# Side-chain substitutions in a nanobody against ClpS

The target is ClpS from Actinomycetes, an adapter protein that delivers substrates to the ATP-dependent Clp protease. The site considered here is a largely helical surface where aromatic side chains lie among small polar groups and an aspartate.

Target sequence: MTQPTSSPAPSEEQTSAPSWRTVVHDDPINLMSYVAWVFESYFGFDAMTANRLMMEVHTRGRAVVSSGSREAMETDVQAMHTYGLLATIEGDS

Starting nanobody (VHH) sequence: QVQLVESGGGMVQPGGSLRLSCAASGFSVSVYPMSWVRRAPGKGPEWVSTIGARGGSKSYADSVKGRFTISRDNAKNTLYLQMNSLKPEDTALYYCARIEFDILTGPFEHWGQGTQVTVSS

Computed backbone of the complex, before any changes:
């Protein structure tokens, strides 16, 4: 968690912008079609977006699939684990 | 063990309302897309409604749109179908189902036993 480095005006400029991310990593077991299906089914992405993210996992070893509060990202990571995917949470920085 | 138990069916007059419940165990209803499917006497299964995981987007068959509402309560791990303005054509055995990835057998591998809805005078 990063503290603001400047004084906000008015008083609270700490944005509600996402500060945590769910990252899915490549794995040697799951079919590419299964990974894309999970992205569509859990996150509600359309097929084009789900395939793009799946290809990012496959070609770059990882992809960010969601961002938000720590609690929401922990929920998303747990859901990915339930589907049998490798996933971690990453904080802001 | 994945289990789904439907309830809330019964006999109702045309124009009436019923709320169906589907109690799930062995998994979280928020993690998988969930569907209601119905089977009228002498007919095959007809998709009724789906609620997505995470964000919970909802879709409906044209025949029920505007009359039925799918929902879930994550704390009770239960899926619901609110059915209003019921018609005789809605008479069927109603099932909830978890949508699965399945190359070999199709998307509806886990079903409950169903709950009967009868709409008649």
């Amino acid at each position: 968690m990063t503290q603001p480095t400047s004084s906000p005006a008015p008083s609270e400029e700490q944005t509600s912008a996402p500060s945590w991310r769910t990252v899915v990593h490549d794995d040697p077991i799951n079919l590419m079609s299964y990974v894309a299906w999970v992205f569509e089914s859990y996150f509600g992405f359309d097929a084009m977006t789900a395939n793009r993210l799946m290809m990012e996992v496959h070609t770059r070893g990882r992809a960010v699939v969601s961002s938000g509060s720590r609690e929401a990202m922990e929920t998303d990571v747990q859901a990915m684990h339930t589907y049998g995917l490798l996933a971690t949470i990453e904080g802001d920085s | 063990q994945v289990q789904l138990v439907e309830s809330g069916g019964g006999m109702v007059q045309p124009g009436g309302s019923l709320r169906l419940s589907c109690a799930a165990s062995g998994f979280s209803v928020s993690v998988y897309p969930m569907s209601w499917v119905r089977r009228a006497p002498g007919k095959g299964p007809e998709w009724v409604s789906t609620i997505g995981a995470r964000g919970g987007s909802k879709s409906y068959a044209d025949s029920v749109k505007g009359r039925f509402t799918i929902s879930r309560d994550n704390a009770k791990n239960t899926l619901y179908l609110q059915m209003n303005s019921l018609k005789p054509e809605d008479t069927a055995l109603y099932y909830c189902a978890r949508i699965e990835f399945d190359i070999l057998t199709g998307p509806f591998e886990h079903w409950g036993q169903g709950t009967q809805v009868t709409v008649s005078s």

All structures and binding effects described here are computed rather than measured, and they may be mistaken. Residues are numbered sequentially along each chain, without an antibody numbering scheme.

The starting binder uses all three of its complementarity-determining regions (CDRs), meeting the target through Val31, Tyr32 and Pro33 in CDR1, Ala53 and Arg54 in CDR2, and Phe101 in CDR3. Each variant is made from, and compared with, the best design so far, called the current lead.

## 1. Y32F

Y32F removes the hydroxyl from Tyr32 in CDR1, which rests against target Tyr83. With this substitution, the complex is predicted to form far more readily.

Phe32 keeps the contact with Tyr83 and also reaches target Thr82. Elsewhere, binder Arg54 stops packing against target Asp76 but retains their salt bridge. A plain phenyl ring probably suits this patch because burying a hydroxyl is costly unless it finds a hydrogen-bond partner. Y32F is carried forward.

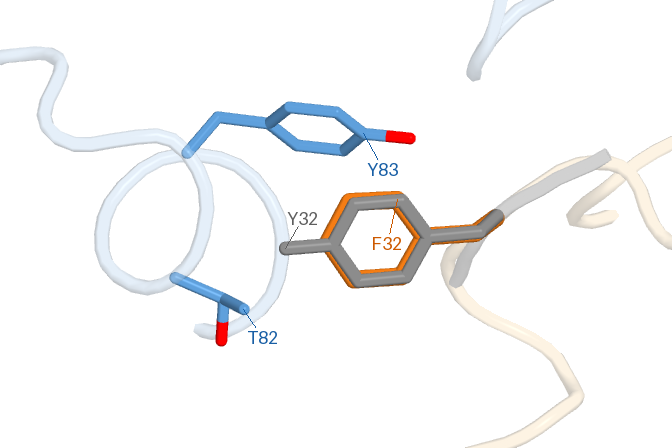
Y32F beside target Thr82 and Tyr83, with the old side chain in gray, the new one in orange and target residues in blue. Here and below, any dashes link polar atoms that lie close in one sampled model; some don't hold up in repeat predictions, and the text doesn't count them.

## 2. R54V

R54V replaces Arg54 in CDR2, which lies against target Tyr42 and Phe43 and pairs with the charge of Asp76. After the substitution, the binder is expected to hold the target much more loosely than the current lead does.

No reliable binding arrangement emerges. Valine is short and neutral, so it cannot form the salt bridge and may also fall short of the rings. The lead is unchanged.

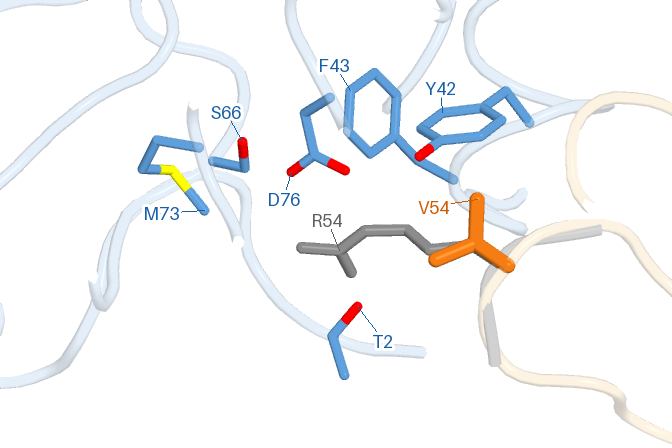
R54V laid onto the lead's pose, near target Tyr42, Phe43 and Asp76.

## 3. V31I and P33T

Both substitutions fall in CDR1. Val31 contacts target Ala79, Thr82 and Tyr83, with a backbone hydrogen bond to Tyr83, while Pro33 touches target Ser41. For this variant, the predicted strength of binding shrinks sharply.

The binder cannot be placed with confidence, and the pair is dropped. Isoleucine may crowd a snug position, or losing proline may loosen the loop, but the two effects cannot be separated.

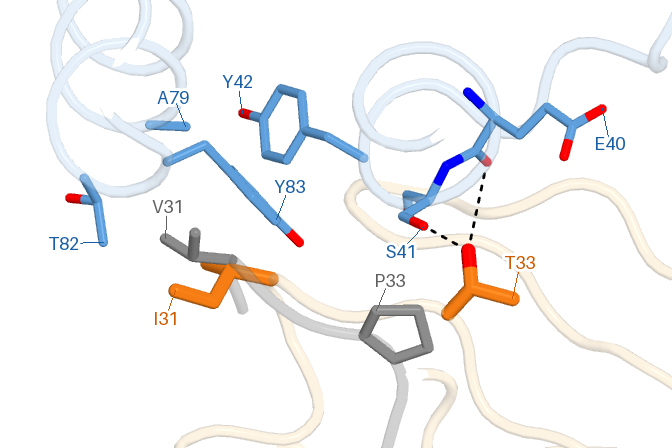
V31I and P33T with target Ser41, Ala79, Thr82 and Tyr83.

## 4. R54K and F101I

Lysine replaces the arginine that meets target Tyr42, Phe43 and Asp76. In CDR3, isoleucine replaces Phe101, which sits against target Ser33, Tyr34 and Trp37. With both substitutions, the binder is expected to bind far less tightly.

The new contacts are uncertain. Lysine keeps the charge but lacks the flat guanidinium group, and isoleucine stays hydrophobic but lacks a ring. Either loss could matter, and neither substitution is kept.

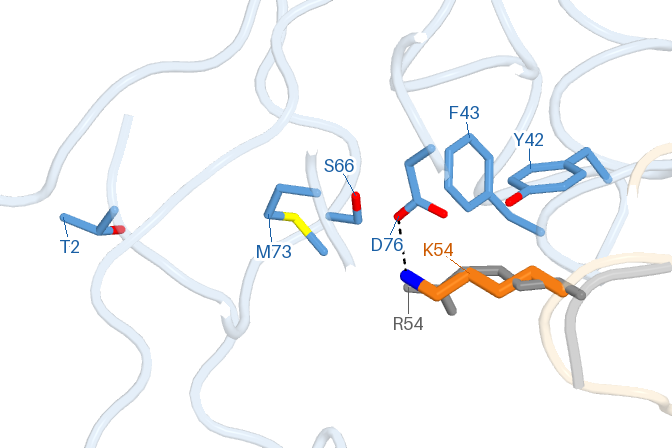
R54K with target Tyr42, Phe43 and Asp76.

## 5. R54I

R54I puts a branched hydrocarbon where binder Arg54 spans target Tyr42, Phe43 and Asp76. Compared with the current lead, it produces much looser modelled binding.

No dependable complex results, so the lead stands. Isoleucine offers one more carbon than valine, but that extra surface apparently cannot replace arginine's reach and charge.

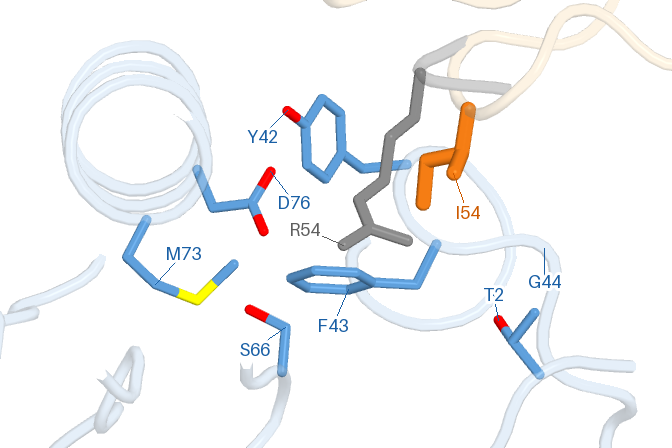
R54I superimposed on the lead's pose, beside target Tyr42, Phe43 and Asp76.

## 6. V31Y and R54F

Aromatic rings replace binder Val31, which faces target Ala79, Thr82 and Tyr83, and binder Arg54, which faces Tyr42, Phe43 and Asp76. If the binder undergoes both substitutions, the complex is predicted to form far less readily.

Its geometry is unresolved, and the variant is set aside. Tyrosine may be too bulky for valine's place, and phenylalanine gives up the salt bridge, although the share of each is unknown.

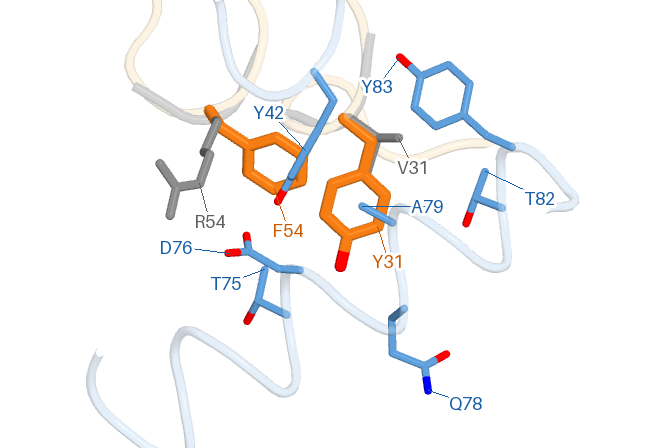
V31Y and R54F laid onto the lead's pose, with target Tyr42, Asp76, Ala79, Thr82 and Tyr83.

## 7. F101R

F101R exchanges the CDR3 ring that contacts target Ser33, Tyr34 and Trp37 for a flexible, charged chain. The binder is then predicted to hold the target far more loosely than the current lead does.

It finds no well-defined position. Arginine can stack on aromatic rings, but here that probably does not repay the cost of stripping water from its charge. Phe101 stays.

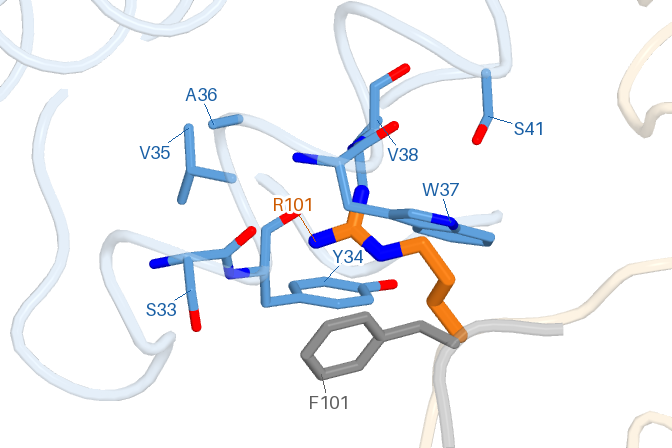
F101R overlaid on the lead's pose, near target Ser33, Tyr34 and Trp37.

## 8. R54L

Leucine takes the place of binder Arg54 beside target Tyr42, Phe43 and Asp76. For the R54L variant, the computed strength of binding falls steeply.

No trustworthy contacts can be assigned, and arginine is retained. Leucine branches farther from the backbone than valine or isoleucine, so their shared outcome more likely reflects the missing arginine than the position of a branch.

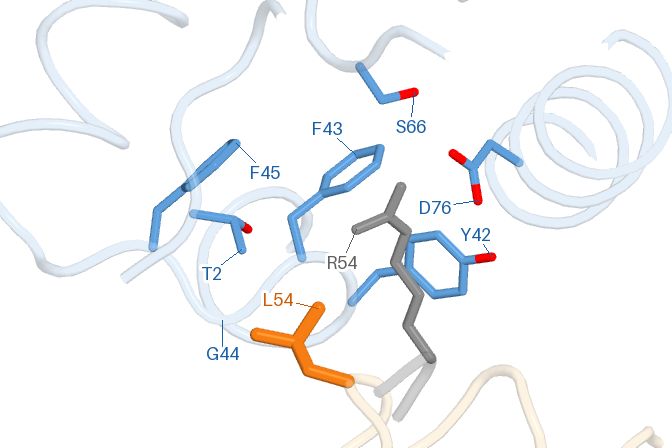
R54L laid onto the lead's pose, with target Tyr42, Phe43 and Asp76.

## 9. F32Y and F101V

F32Y restores the hydroxyl on the CDR1 ring touching target Thr82 and Tyr83. F101V removes the CDR3 ring touching target Ser33, Tyr34 and Trp37. With this pair, the binder is expected to bind much less tightly.

The binding mode is uncertain, and the lead is unchanged. Variant 1 already indicates a large cost for tyrosine at position 32. Valine may add to it by covering less of the aromatic patch, but its effect is not isolated.

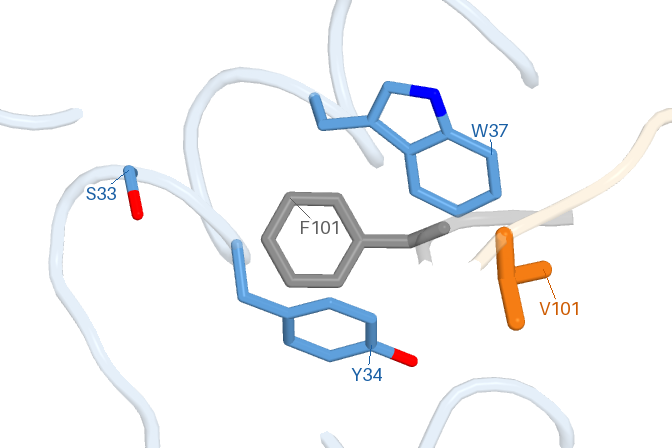
F101V superimposed on the lead's pose, beside target Ser33, Tyr34 and Trp37.

## 10. P33Y

P33Y places a large aromatic side chain where the compact CDR1 proline meets target Ser41. Relative to the current lead, it produces far looser predicted binding.

No convincing fit is found. Tyrosine may be hard to accommodate, and the loop may depend on the backbone restraint that proline supplies. Pro33 stays.

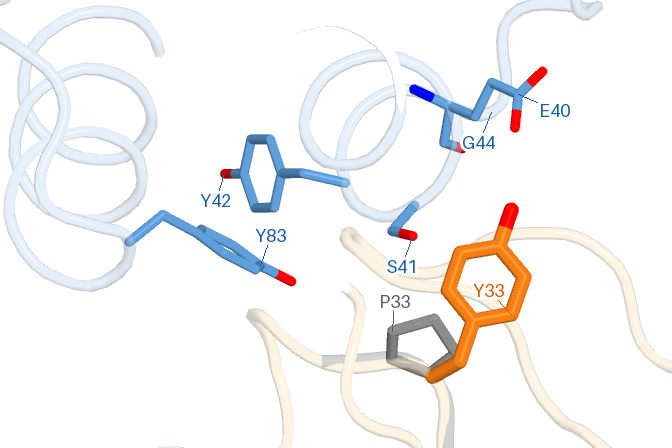
P33Y overlaid on the lead's pose, near target Glu40, Ser41 and Tyr42.

## 11. F32Y and P33N

These substitutions alter adjacent CDR1 residues: Phe32, against target Thr82 and Tyr83, and Pro33, against target Ser41. With both in place, the complex is expected to form much less readily.

The interface cannot be reliably described, and the pair is discarded. The restored hydroxyl could explain much of the loss. Asparagine may also relax the loop, consistent with the outcomes of the other Pro33 replacements.

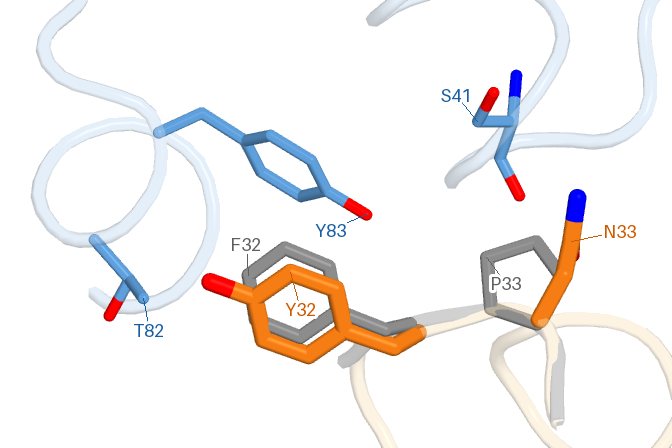
F32Y and P33N laid onto the lead's pose, with target Ser41, Thr82 and Tyr83.

## 12. I103D

I103D introduces a carboxylate in CDR3, where Ile103 makes no consistent contact with the target. After this substitution, the binder is predicted to hold on more tightly than the current lead does.

Asp103 touches Leu31 in a target loop, and binder Ile99 now meets target Trp37. Binder Arg54 regains its packing against Asp76 and forms a backbone-to-backbone hydrogen bond with target Tyr42. Aspartate has no special attraction to leucine, so the benefit may be indirect, with a more easily solvated residue letting the interface settle. I103D is carried forward.

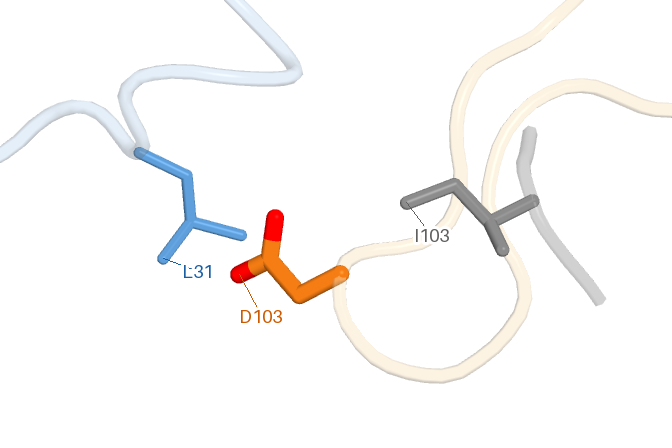
I103D beside target Leu31, with the earlier binder laid onto the new pose.

## 13. E100Y

E100Y replaces a CDR3 glutamate that only grazes target Trp37. For this variant, the predicted strength of binding persists at about the same level.

Tyr100 makes similarly marginal contact, which suggests that this position contributes little directly. The lead keeps Glu100.

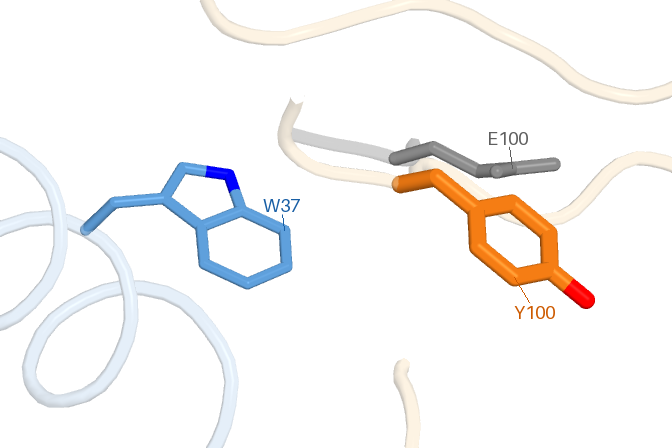
E100Y beside target Trp37.

## 14. S28P and I99M

Ser28 in CDR1 has no stable target contact, whereas Ile99 in CDR3 leans against target Trp37. With S28P and I99M, the binder is expected to bind more tightly.

Pro28 gains a contact with target Thr82, while Met99 only brushes Trp37. Proline may add packing and stiffen CDR1, but neither substitution is tested alone, so the gain belongs to the pair. Both are carried forward.

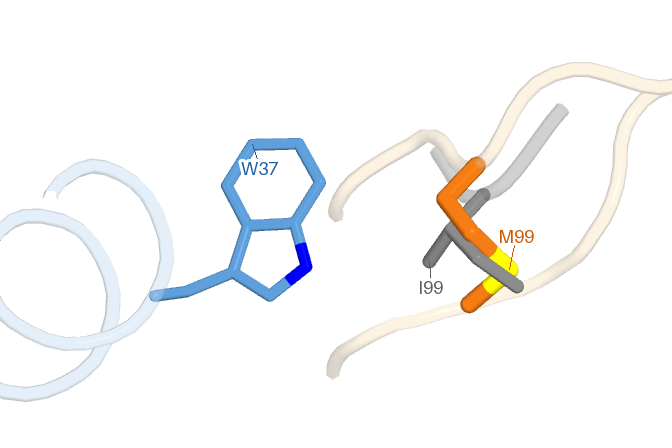
I99M beside target Trp37.

## 15. F32M and M99Q

F32M removes the binder ring lying against target Thr82 and Tyr83, and M99Q puts an amide where methionine skims target Trp37. Compared with the current lead, the pair produces looser modelled binding.

Met32 contacts Trp37 instead of its former partners, and Gln99 both touches and hydrogen-bonds to Trp37. However, binder Val31 loses Thr82, and binder Arg54 loses its backbone hydrogen bond with Tyr42 and its packing against Asp76. The local gains apparently fail to offset these wider losses, and neither substitution is kept.

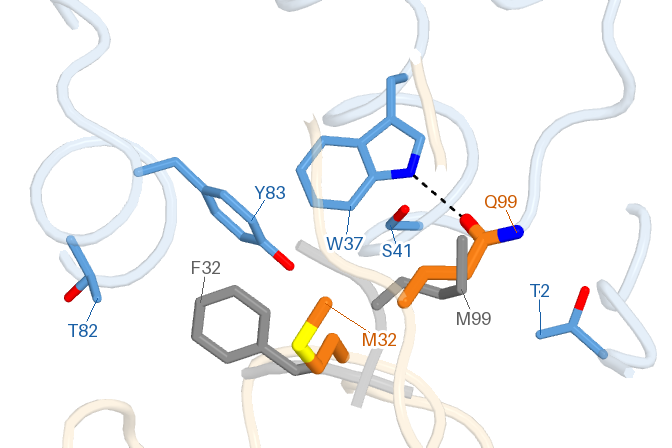
F32M and M99Q with target Trp37, Thr82 and Tyr83.

## 16. F101W and P107L

In CDR3, Phe101 contacts target Ser33, Tyr34 and Trp37, and Pro107 also rests on Trp37. If the binder undergoes F101W and P107L, the complex is predicted to form less readily.

Both new residues keep the same partners, so the contacts do not explain the decline. A poorer fit of the larger ring or a more flexible loop is possible. The lead stands.

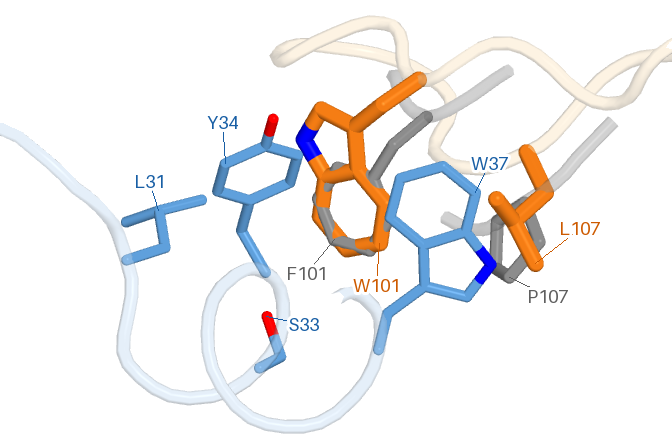
F101W and P107L with target Leu31, Ser33, Tyr34 and Trp37.

## 17. E100Y

E100Y is now made in the lead containing Pro28 and Met99, where Glu100 still has only glancing contact with target Trp37. The binder is expected to hold on about as tightly as the current lead does.

Tyrosine again scarcely reaches Trp37 and is not adopted. Merely placing one ring near another seems insufficient to improve packing.

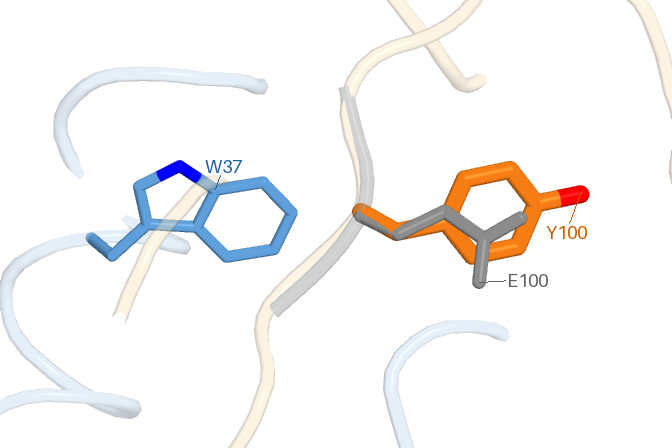
E100Y with target Trp37.

## 18. R54G

R54G removes the side chain of binder Arg54, which contacts target Tyr42 and Phe43 and forms the Asp76 salt bridge, while its backbone hydrogen-bonds to Tyr42. For this variant, the predicted strength of binding shrinks greatly.

No clear bound arrangement remains. Glycine could in principle keep the backbone bond, but it probably sacrifices too much packing, charge pairing and rigidity. Arg54 stays.

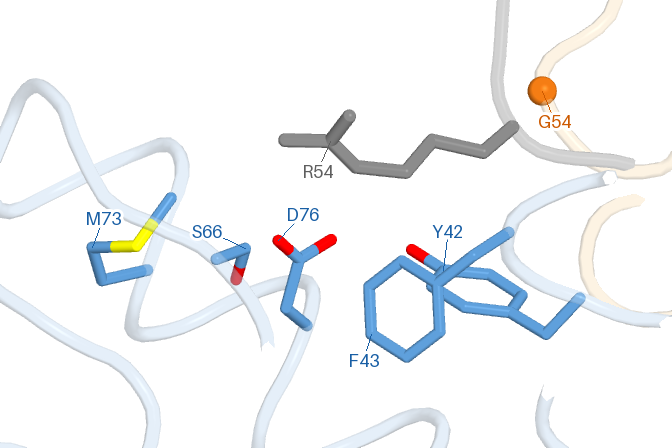
R54G laid onto the lead's pose, near target Tyr42, Phe43 and Asp76.

## The final design and what ClpS favors

The best design combines S28P, Y32F, I99M and I103D. It has a confidently modelled interface and is predicted to bind far more tightly than the starting nanobody.

Final sequence: QVQLVESGGGMVQPGGSLRLSCAASGFPVSVFPMSWVRRAPGKGPEWVSTIGARGGSKSYADSVKGRFTISRDNAKNTLYLQMNSLKPEDTALYYCARMEFDDLTGPFEHWGQGTQVTVSS

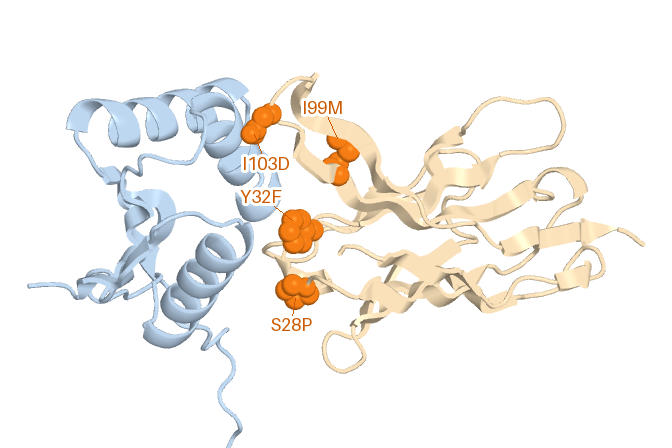
The final complex, with the target in pale blue, the binder in pale orange and side chains that differ from the start as orange spheres.

The predictions favor an interface shared among all three loops. In CDR1, they favor nonpolar side chains against the target surface formed by Ala79, Thr82 and Tyr83, especially phenylalanine over tyrosine at position 32. Compact Val31 and Pro33, the latter against target Ser41, are best retained, although Val31 is changed only in pairs. Pro28 is favored together with Met99 in CDR3.

In CDR2, they favor arginine at position 54, whose long chain can lie against target Tyr42 and Phe43 while its charge pairs with Asp76. In CDR3, they favor Phe101 against target Ser33, Tyr34 and Trp37, Pro107 beside Trp37, and aspartate over isoleucine at position 103. Position 100 accepts glutamate or tyrosine about equally.

The changes to avoid, on these predictions, are an aliphatic residue or glycine at binder position 54, arginine at 101, a bulky ring in place of Pro33, and new contacts with target Trp37 that come at the expense of those made by CDR1 and CDR2.